Engineer: The target is an anti-sigma factor antagonist from Desulfocurvibacter africanus: MDMEDRKENGRLVIRVSGRLDSATAPRFEERLMAAISGGEKRIAVNFESLEYISSAGLRVLLKAARELKTAGGGLALCCMRDYIREVFDLSGFVSIIPVVATEGEALNKIG

The starting design is a 63-residue minibinder: GFSKKELIRLLILAPVFFGEDDEDIFVIKGMTEEEIVERLLKIFKKKGKTPEDVIEKFDKFAQ

Here is the predicted structure of the unmutated complex.
Amino acid sequence: MDMEDRKENGRLVIRVSGRLDSATAPRFEERLMAAISGGEKRIAVNFESLEYISSAGLRVLLKAARELKTAGGGLALCCMRDYIREVFDLSGFVSIIPVVATEGEALNKIG
Amino acid sequence: GFSKKELIRLLILAPVFFGEDDEDIFVIKGMTEEEIVERLLKIFKKKGKTPEDVIEKFDKFAQ
């Protein structure tokens, strides 16, 4: 699992590649919590290269979404492959965390 | 009762909210309704939880 990040007009964009499972979710959680602790309030996660997500990965996203909402900001996810997106559709997570097609849309969702 | 779609949703969400095991969500989609119910009953018994606990927790996040 690899992560690349950048800033876009005061918003953090994180691109995640590979797998989010119990072996890798702690690194993703550490990055997100460090960003939030560092004052980031608006985060977009680009999943175009995400190959797999488990319940451990979903748990990290839920924690980050809650923390960002508490801080007055938000989390959005984008660019998922269809089979990954289905996980969010089946679970109903799309009603909690915006899931959109493009980074541009994600940046618009988080403000 | 719960429909198969609702049972799938519960089996995805219960591990997320209660943190016990890491579930392979793509395997869940291939399970029969009976297999899903059996797995959920094990989780709920182990954690002392109910389907209503999952729904309530989800609804709080969805507000």
């Amino acid at each position: 699992m690899d992560m690349e990040d950048r800033k876009e007009n005061g918003r953090l964009v994180i691109r995640v590649s590979g797998r989010l499972d119990s072996a890798t979710a702690p690194r993703f959680e550490e990055r997100l919590m460090a960003a939030i602790s560092g004052g980031e309030k608006r985060i977009a996660v680009n999943f175009e290269s995400l190959e797999y997500i488990s319940s451990a990965g979903l748990r990290v996203l839920l924690k980050a979404a809650r923390e960002l909402k508490t801080a007055g900001g938000g989390l959005a996810l984008c660019c998922m492959r269809d089979y990954i997106r289905e996980v969010f559709d089946l679970s109903g997570f799309v009603s909690i965390i915006p899931v959109v097609a493009t980074e541009g849309e994600a940046l618009n969702k988080i403000g | 009762g719960f429909s198969k779609k609702e049972l799938i949703r519960l089996l995805i969400l219960a591990p997320v909210f209660f943190g016990e095991d890491d579930e392979d969500i793509f395997v869940i989609k291939g399970m029969t309704e009976e297999e899903i119910v059996e797995r959920l009953l094990k989780i709920f018994k182990k954690k002392g939880k109910t389907p209503e606990d999952v729904i309530e927790k989800f609804d709080k996040f969805a507000q």

How does it sit?

Analyst: All structures and outcomes here are computed, not measured. The binder's first helix lays I12, L13, V16 and F17 across a hydrophobic patch including target L58, L62, L90 and F93. An acidic loop follows, hydrogen-bonding to target S22, Y52, S54 and S55. The second helix covers target V87, while F58 and F61 in the fourth meet target I96.

Engineer: What do I12E and F17L do in the first trial?

Analyst: Predicted affinity is far lower. Originally, I12 rests on target L90 and S91, and F17 on target L62. The variant cannot be placed reliably. Burying a charge at 12 is plausibly costly, but neither mutation is tested alone.

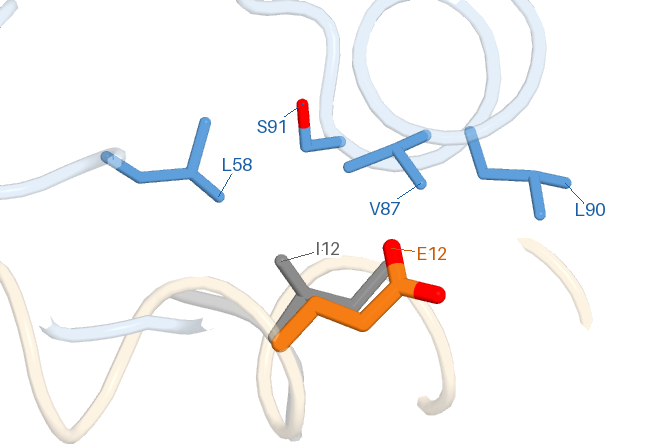
I12E overlaid on the earlier pose near target L90 and S91, with the old side chain gray, the new orange and target residues blue. The close-ups each come from a single predicted structure, whose polar contacts are dashed; the description keeps to bonds found in a majority of the models.

Engineer: And G19E with F58Y?

Analyst: That is a better predicted binder and becomes the parent sequence. Y58 keeps the ring's contacts with target G92 and I96, and its hydroxyl allows hydrogen bonds to target S95 and the G92 backbone. In the loop, E19's backbone bonds to target R59, so either mutation may help.

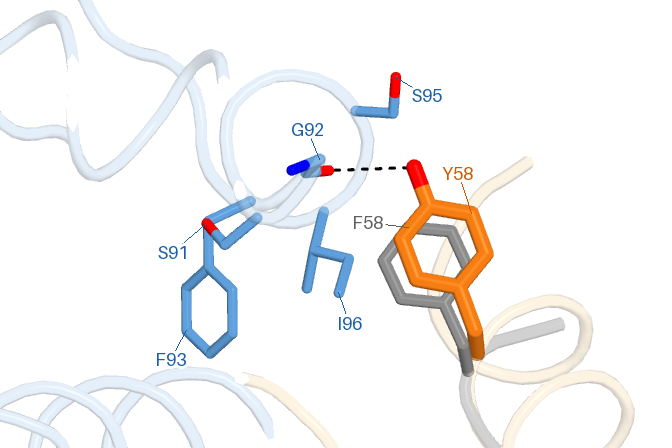
F58Y beside target G92, S95 and I96.

Engineer: What about V16F and F61H?

Analyst: They underperform badly in silico. V16 nestles among target S55, L58, R59 and F93, while F61 lies against target L62, R66 and I96. No trustworthy pose emerges, so crowding by the larger ring at 16 is only an inference.

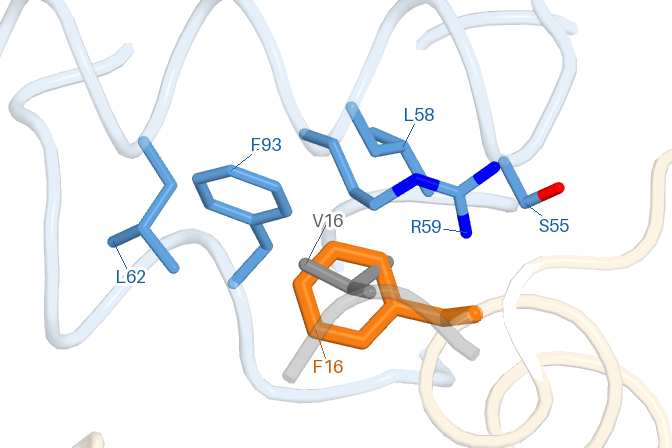
V16F among target L58, R59 and F93.

Engineer: How do F17Y and Y58L fare?

Analyst: They are predicted to destabilize the complex greatly, leaving its arrangement uncertain. Leucine cannot reproduce Y58's hydrogen bonds to target G92 and S95, and a hydroxyl at 17 may suit nonpolar target L62 poorly.

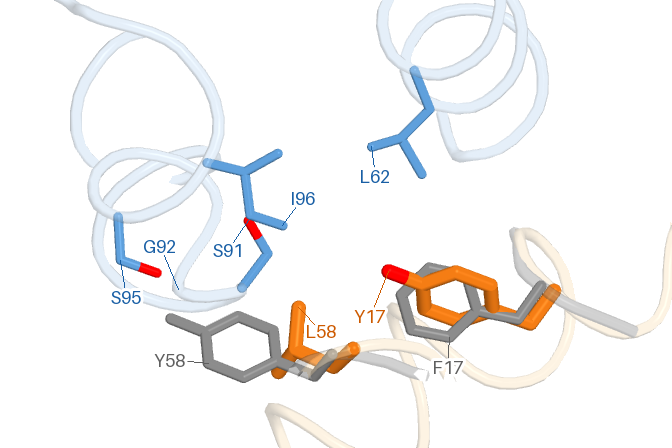
Y58L and F17Y with target L62, G92 and S95.

Engineer: What happens with D22L and K29R?

Analyst: Predicted affinity is lower. D22's carboxylate accepts hydrogen bonds from target S54, S55 and nearby backbone, whereas L22 bonds only through its own backbone. In the second helix, R29 retains the salt bridge to target E86 but leaves target L90. The lost polar network seems the likelier cause.

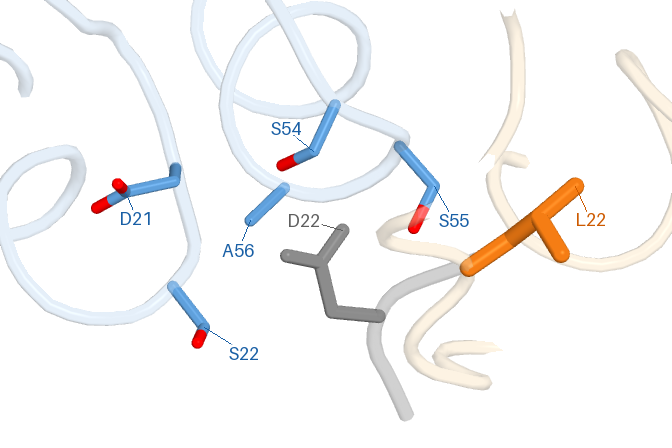
D22L near target S22, S54, S55 and A56.

Engineer: And E23D with Y58N?

Analyst: This is a far poorer predicted binder. The loop rearranges: D23 trades backbone bonds with target S55 for bonds to target S22, Y52 and S54, and binder D22 loses its hold on that S22. Meanwhile, N58 only grazes target I96. Both sites could contribute.

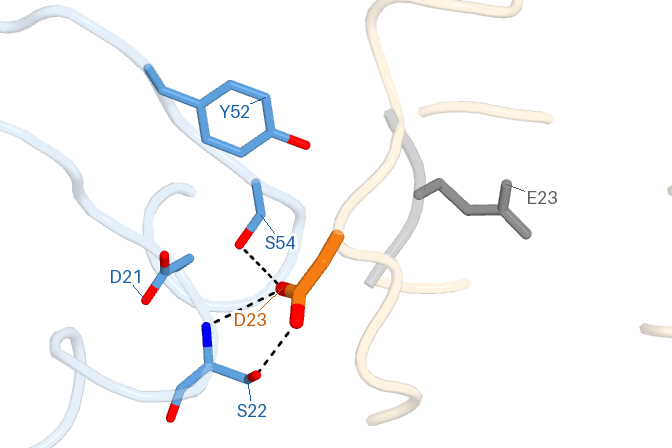
E23D near target S22, Y52 and S54, with the old binder overlaid on the new pose.

Engineer: What about binder mutations D21S and I25M?

Analyst: Predicted affinity is much lower. S21 preserves the backbone bond to target R59 and also reaches target S55. But I25 fits against target S54, L58 and V87, and M25 keeps only V87, suggesting that branched isoleucine fills this spot better.

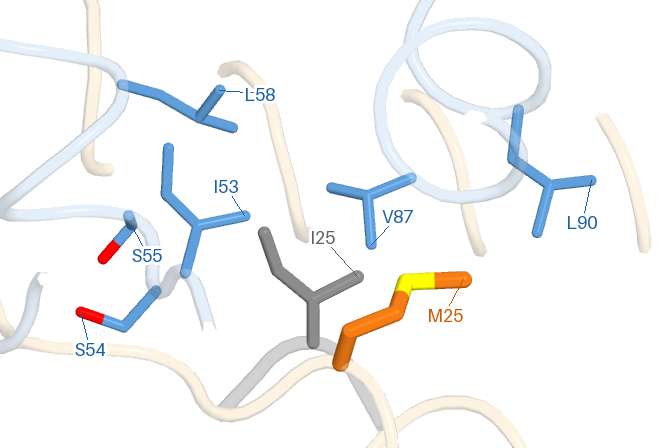
I25M beside target S54, L58 and V87.

Engineer: How does the trial of P15I and F61Y go?

Analyst: The pair outperforms the parent sequence in silico and is carried forward. Y61 keeps the contacts with target L62, R66 and I96 and adds a hydrogen bond to that arginine. I15 makes proline's backbone bond to target R59, though it might favor the first helix's shape.

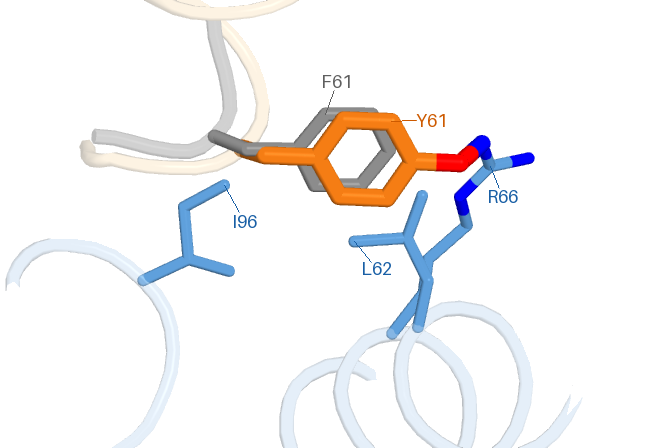
F61Y with target L62, R66 and I96.

Engineer: What do D24T and Y58R give?

Analyst: A much poorer predicted binder. In the loop, T24 touches and hydrogen-bonds to target Y52 just as aspartate does. R58, however, loses target G92 and merely brushes target S95 and I96, which points to the missing tyrosine.

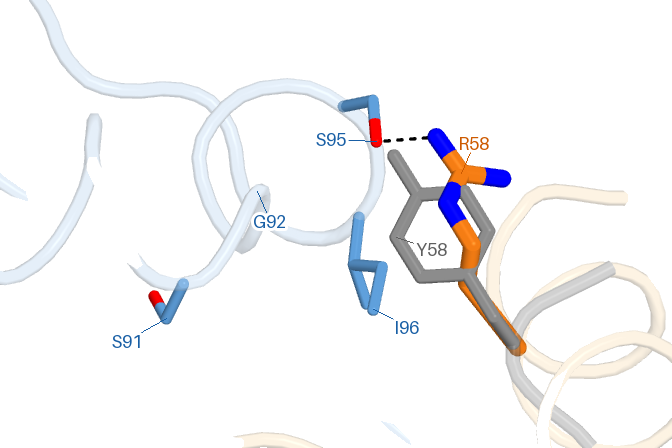
Y58R near target G92, S95 and I96.

Engineer: And L13I with D22E?

Analyst: Predicted affinity is about unchanged, so the parent sequence stays. I13 still meets target F93. E22 keeps hydrogen bonds to target S22 and S54, but loses those to target S55 and A56 and approaches the target's negatively charged D21. The longer acid appears tolerable.

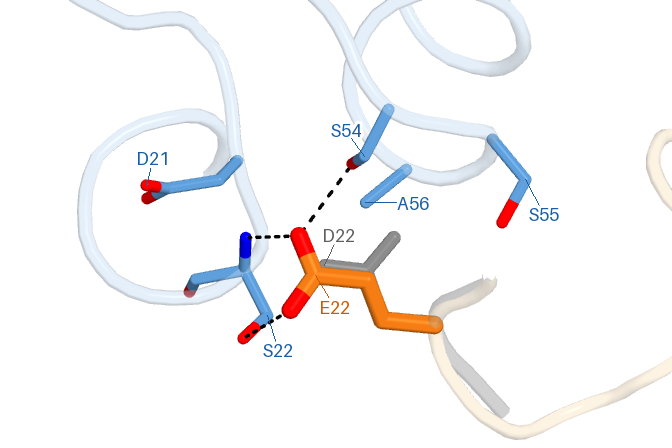
D22E beside target D21, S22 and S54.

Engineer: What comes of R9M and Y61D?

Analyst: They are predicted to stabilize the complex, giving a new parent sequence. In the first helix, M9 gives up arginine's hydrogen bond to the target L90 backbone and lies against target S91 and G92. D61 still touches target L62 and I96 and forms a salt bridge with target R66. Charge pairing may repay the lost ring, though M9 could share the credit.

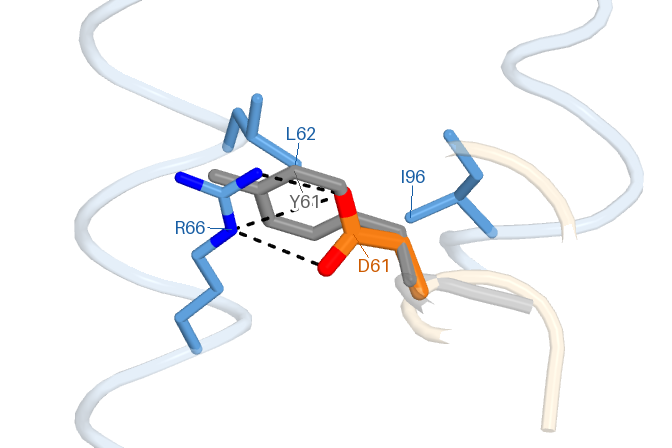
Y61D with target L62, R66 and I96.

Engineer: What about E20P and E23A?

Analyst: They perform about level in silico and are not kept. Either residue at 20 only skims target R59. Position 23 holds target S55 through its backbone, which alanine can also do.

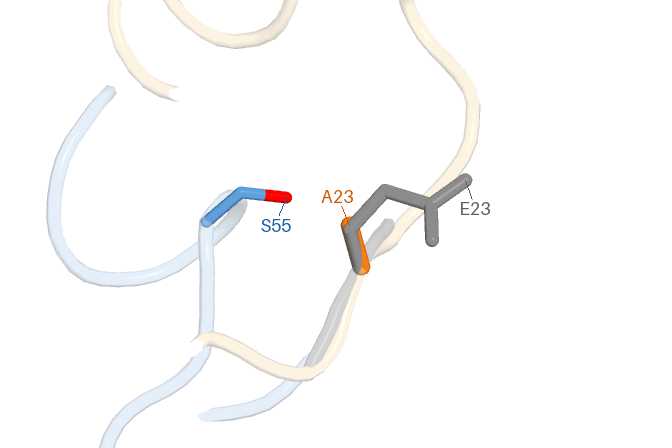
E23A beside target S55.

Engineer: And E23G with D61F?

Analyst: That variant underperforms in silico. F61 contacts target L62, R66 and I96 but cannot form the salt bridge. G23 retains the backbone bonds to target S55, although glycine may also loosen the loop.

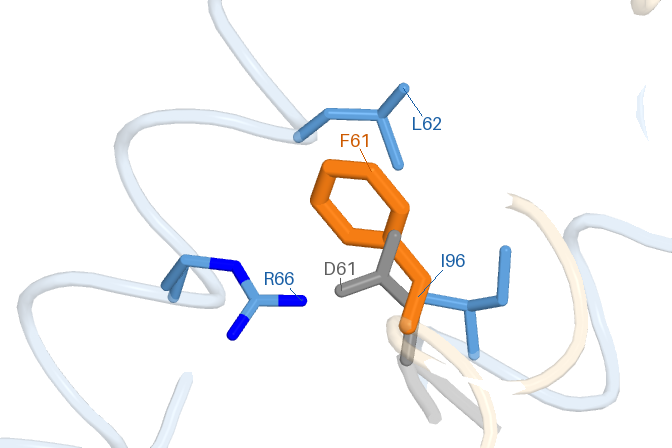
D61F near target L62, R66 and I96.

Engineer: How do V16A and D61E do?

Analyst: Predicted affinity is far lower. Alanine gives up valine's close fit against target L58, R59 and F93, and neighboring first-helix contacts disappear too. E61 keeps the salt bridge to target R66 but leaves target L62. An underfilled hydrophobic patch is a plausible explanation.

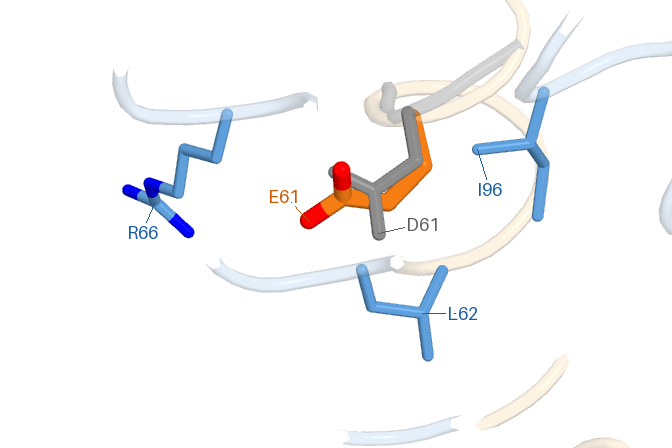
D61E beside target L62, R66 and I96.

Engineer: What if E23A comes with F26M?

Analyst: It is a comparable predicted binder, and the parent sequence stands. A23 again preserves the backbone bonds to target S55. In the second helix, M26 covers target E86 and V87 as phenylalanine does and reaches target L90, so the ring seems dispensable.

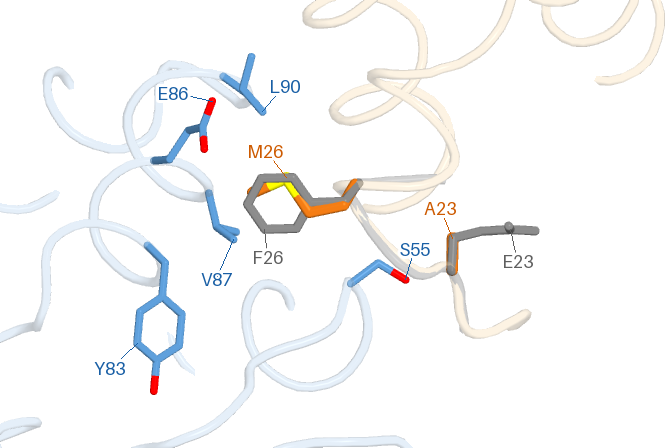
F26M and E23A with target S55, E86, V87 and L90.

Engineer: And I36L with P51V?

Analyst: Predicted affinity holds steady, and neither is retained. These positions, in the third and fourth helices, make no lasting contact with the target before or after mutation.

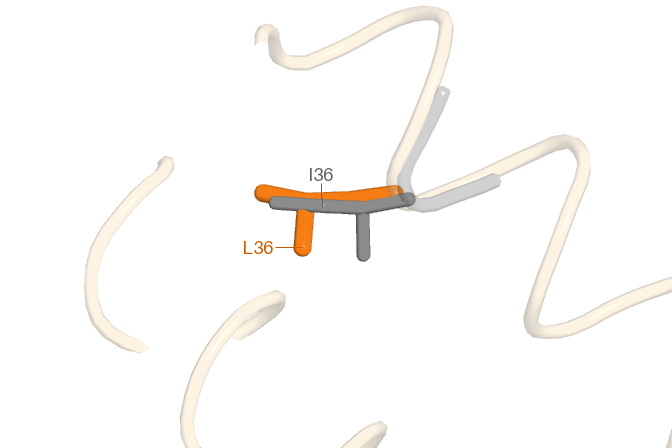
I36L, with no target residue close enough to draw.

Engineer: What about E20T with Y58N?

Analyst: They are predicted to destabilize the complex. T20, like glutamate, hardly reaches target R59. N58 loses tyrosine's hydrogen bonds to target G92 and S95 and its snug contact with target I96, which probably explains the drop.

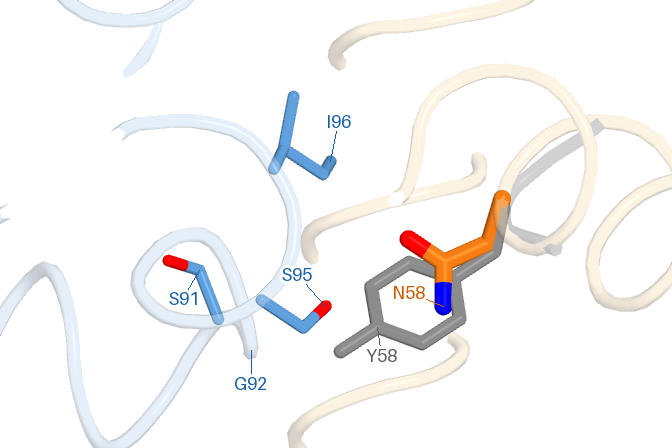
Y58N near target G92, S95 and I96.

Engineer: Which design comes out best overall?

Analyst: The one carrying R9M, P15I, G19E, F58Y and F61D, a far better predicted binder than the start: GFSKKELIMLLILAIVFFEEDDEDIFVIKGMTEEEIVERLLKIFKKKGKTPEDVIEKYDKDAQ

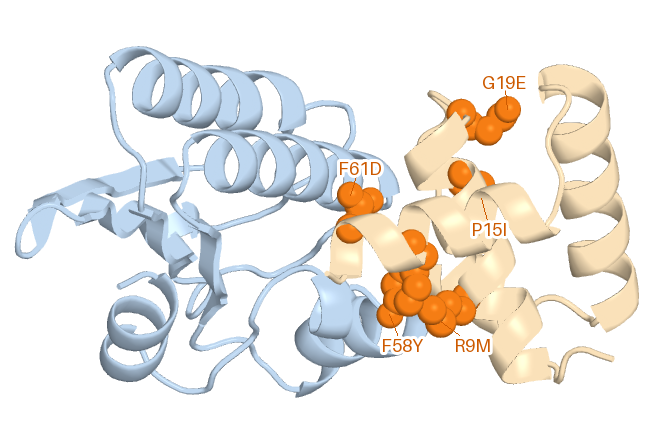
The final complex, with the target pale blue, the binder pale orange and side chains that differ from the start as orange spheres.

Engineer: So what does this target want from a binder?

Analyst: Since the mutations come in pairs, individual preferences are inferred. The predictions favor a hydrophobic center of binder I12, V16, F17 and I25 against target L58, L62, V87, L90 and F93, with methionine at 9 alongside. Binder position 13 accepts leucine or isoleucine, and 26 phenylalanine or methionine.

Around that center, they favor an acid at 22 for the target's serines, tyrosine at 58 for target G92, S95 and I96, and aspartate at 61 facing target R66. Binder position 23 works through its backbone and tolerates alanine, though aspartate and glycine appear in poorer predicted binders. The predictions argue against charging position 12, resizing V16, swapping I25 for methionine, removing the acid at 22 or giving up the ring at 58.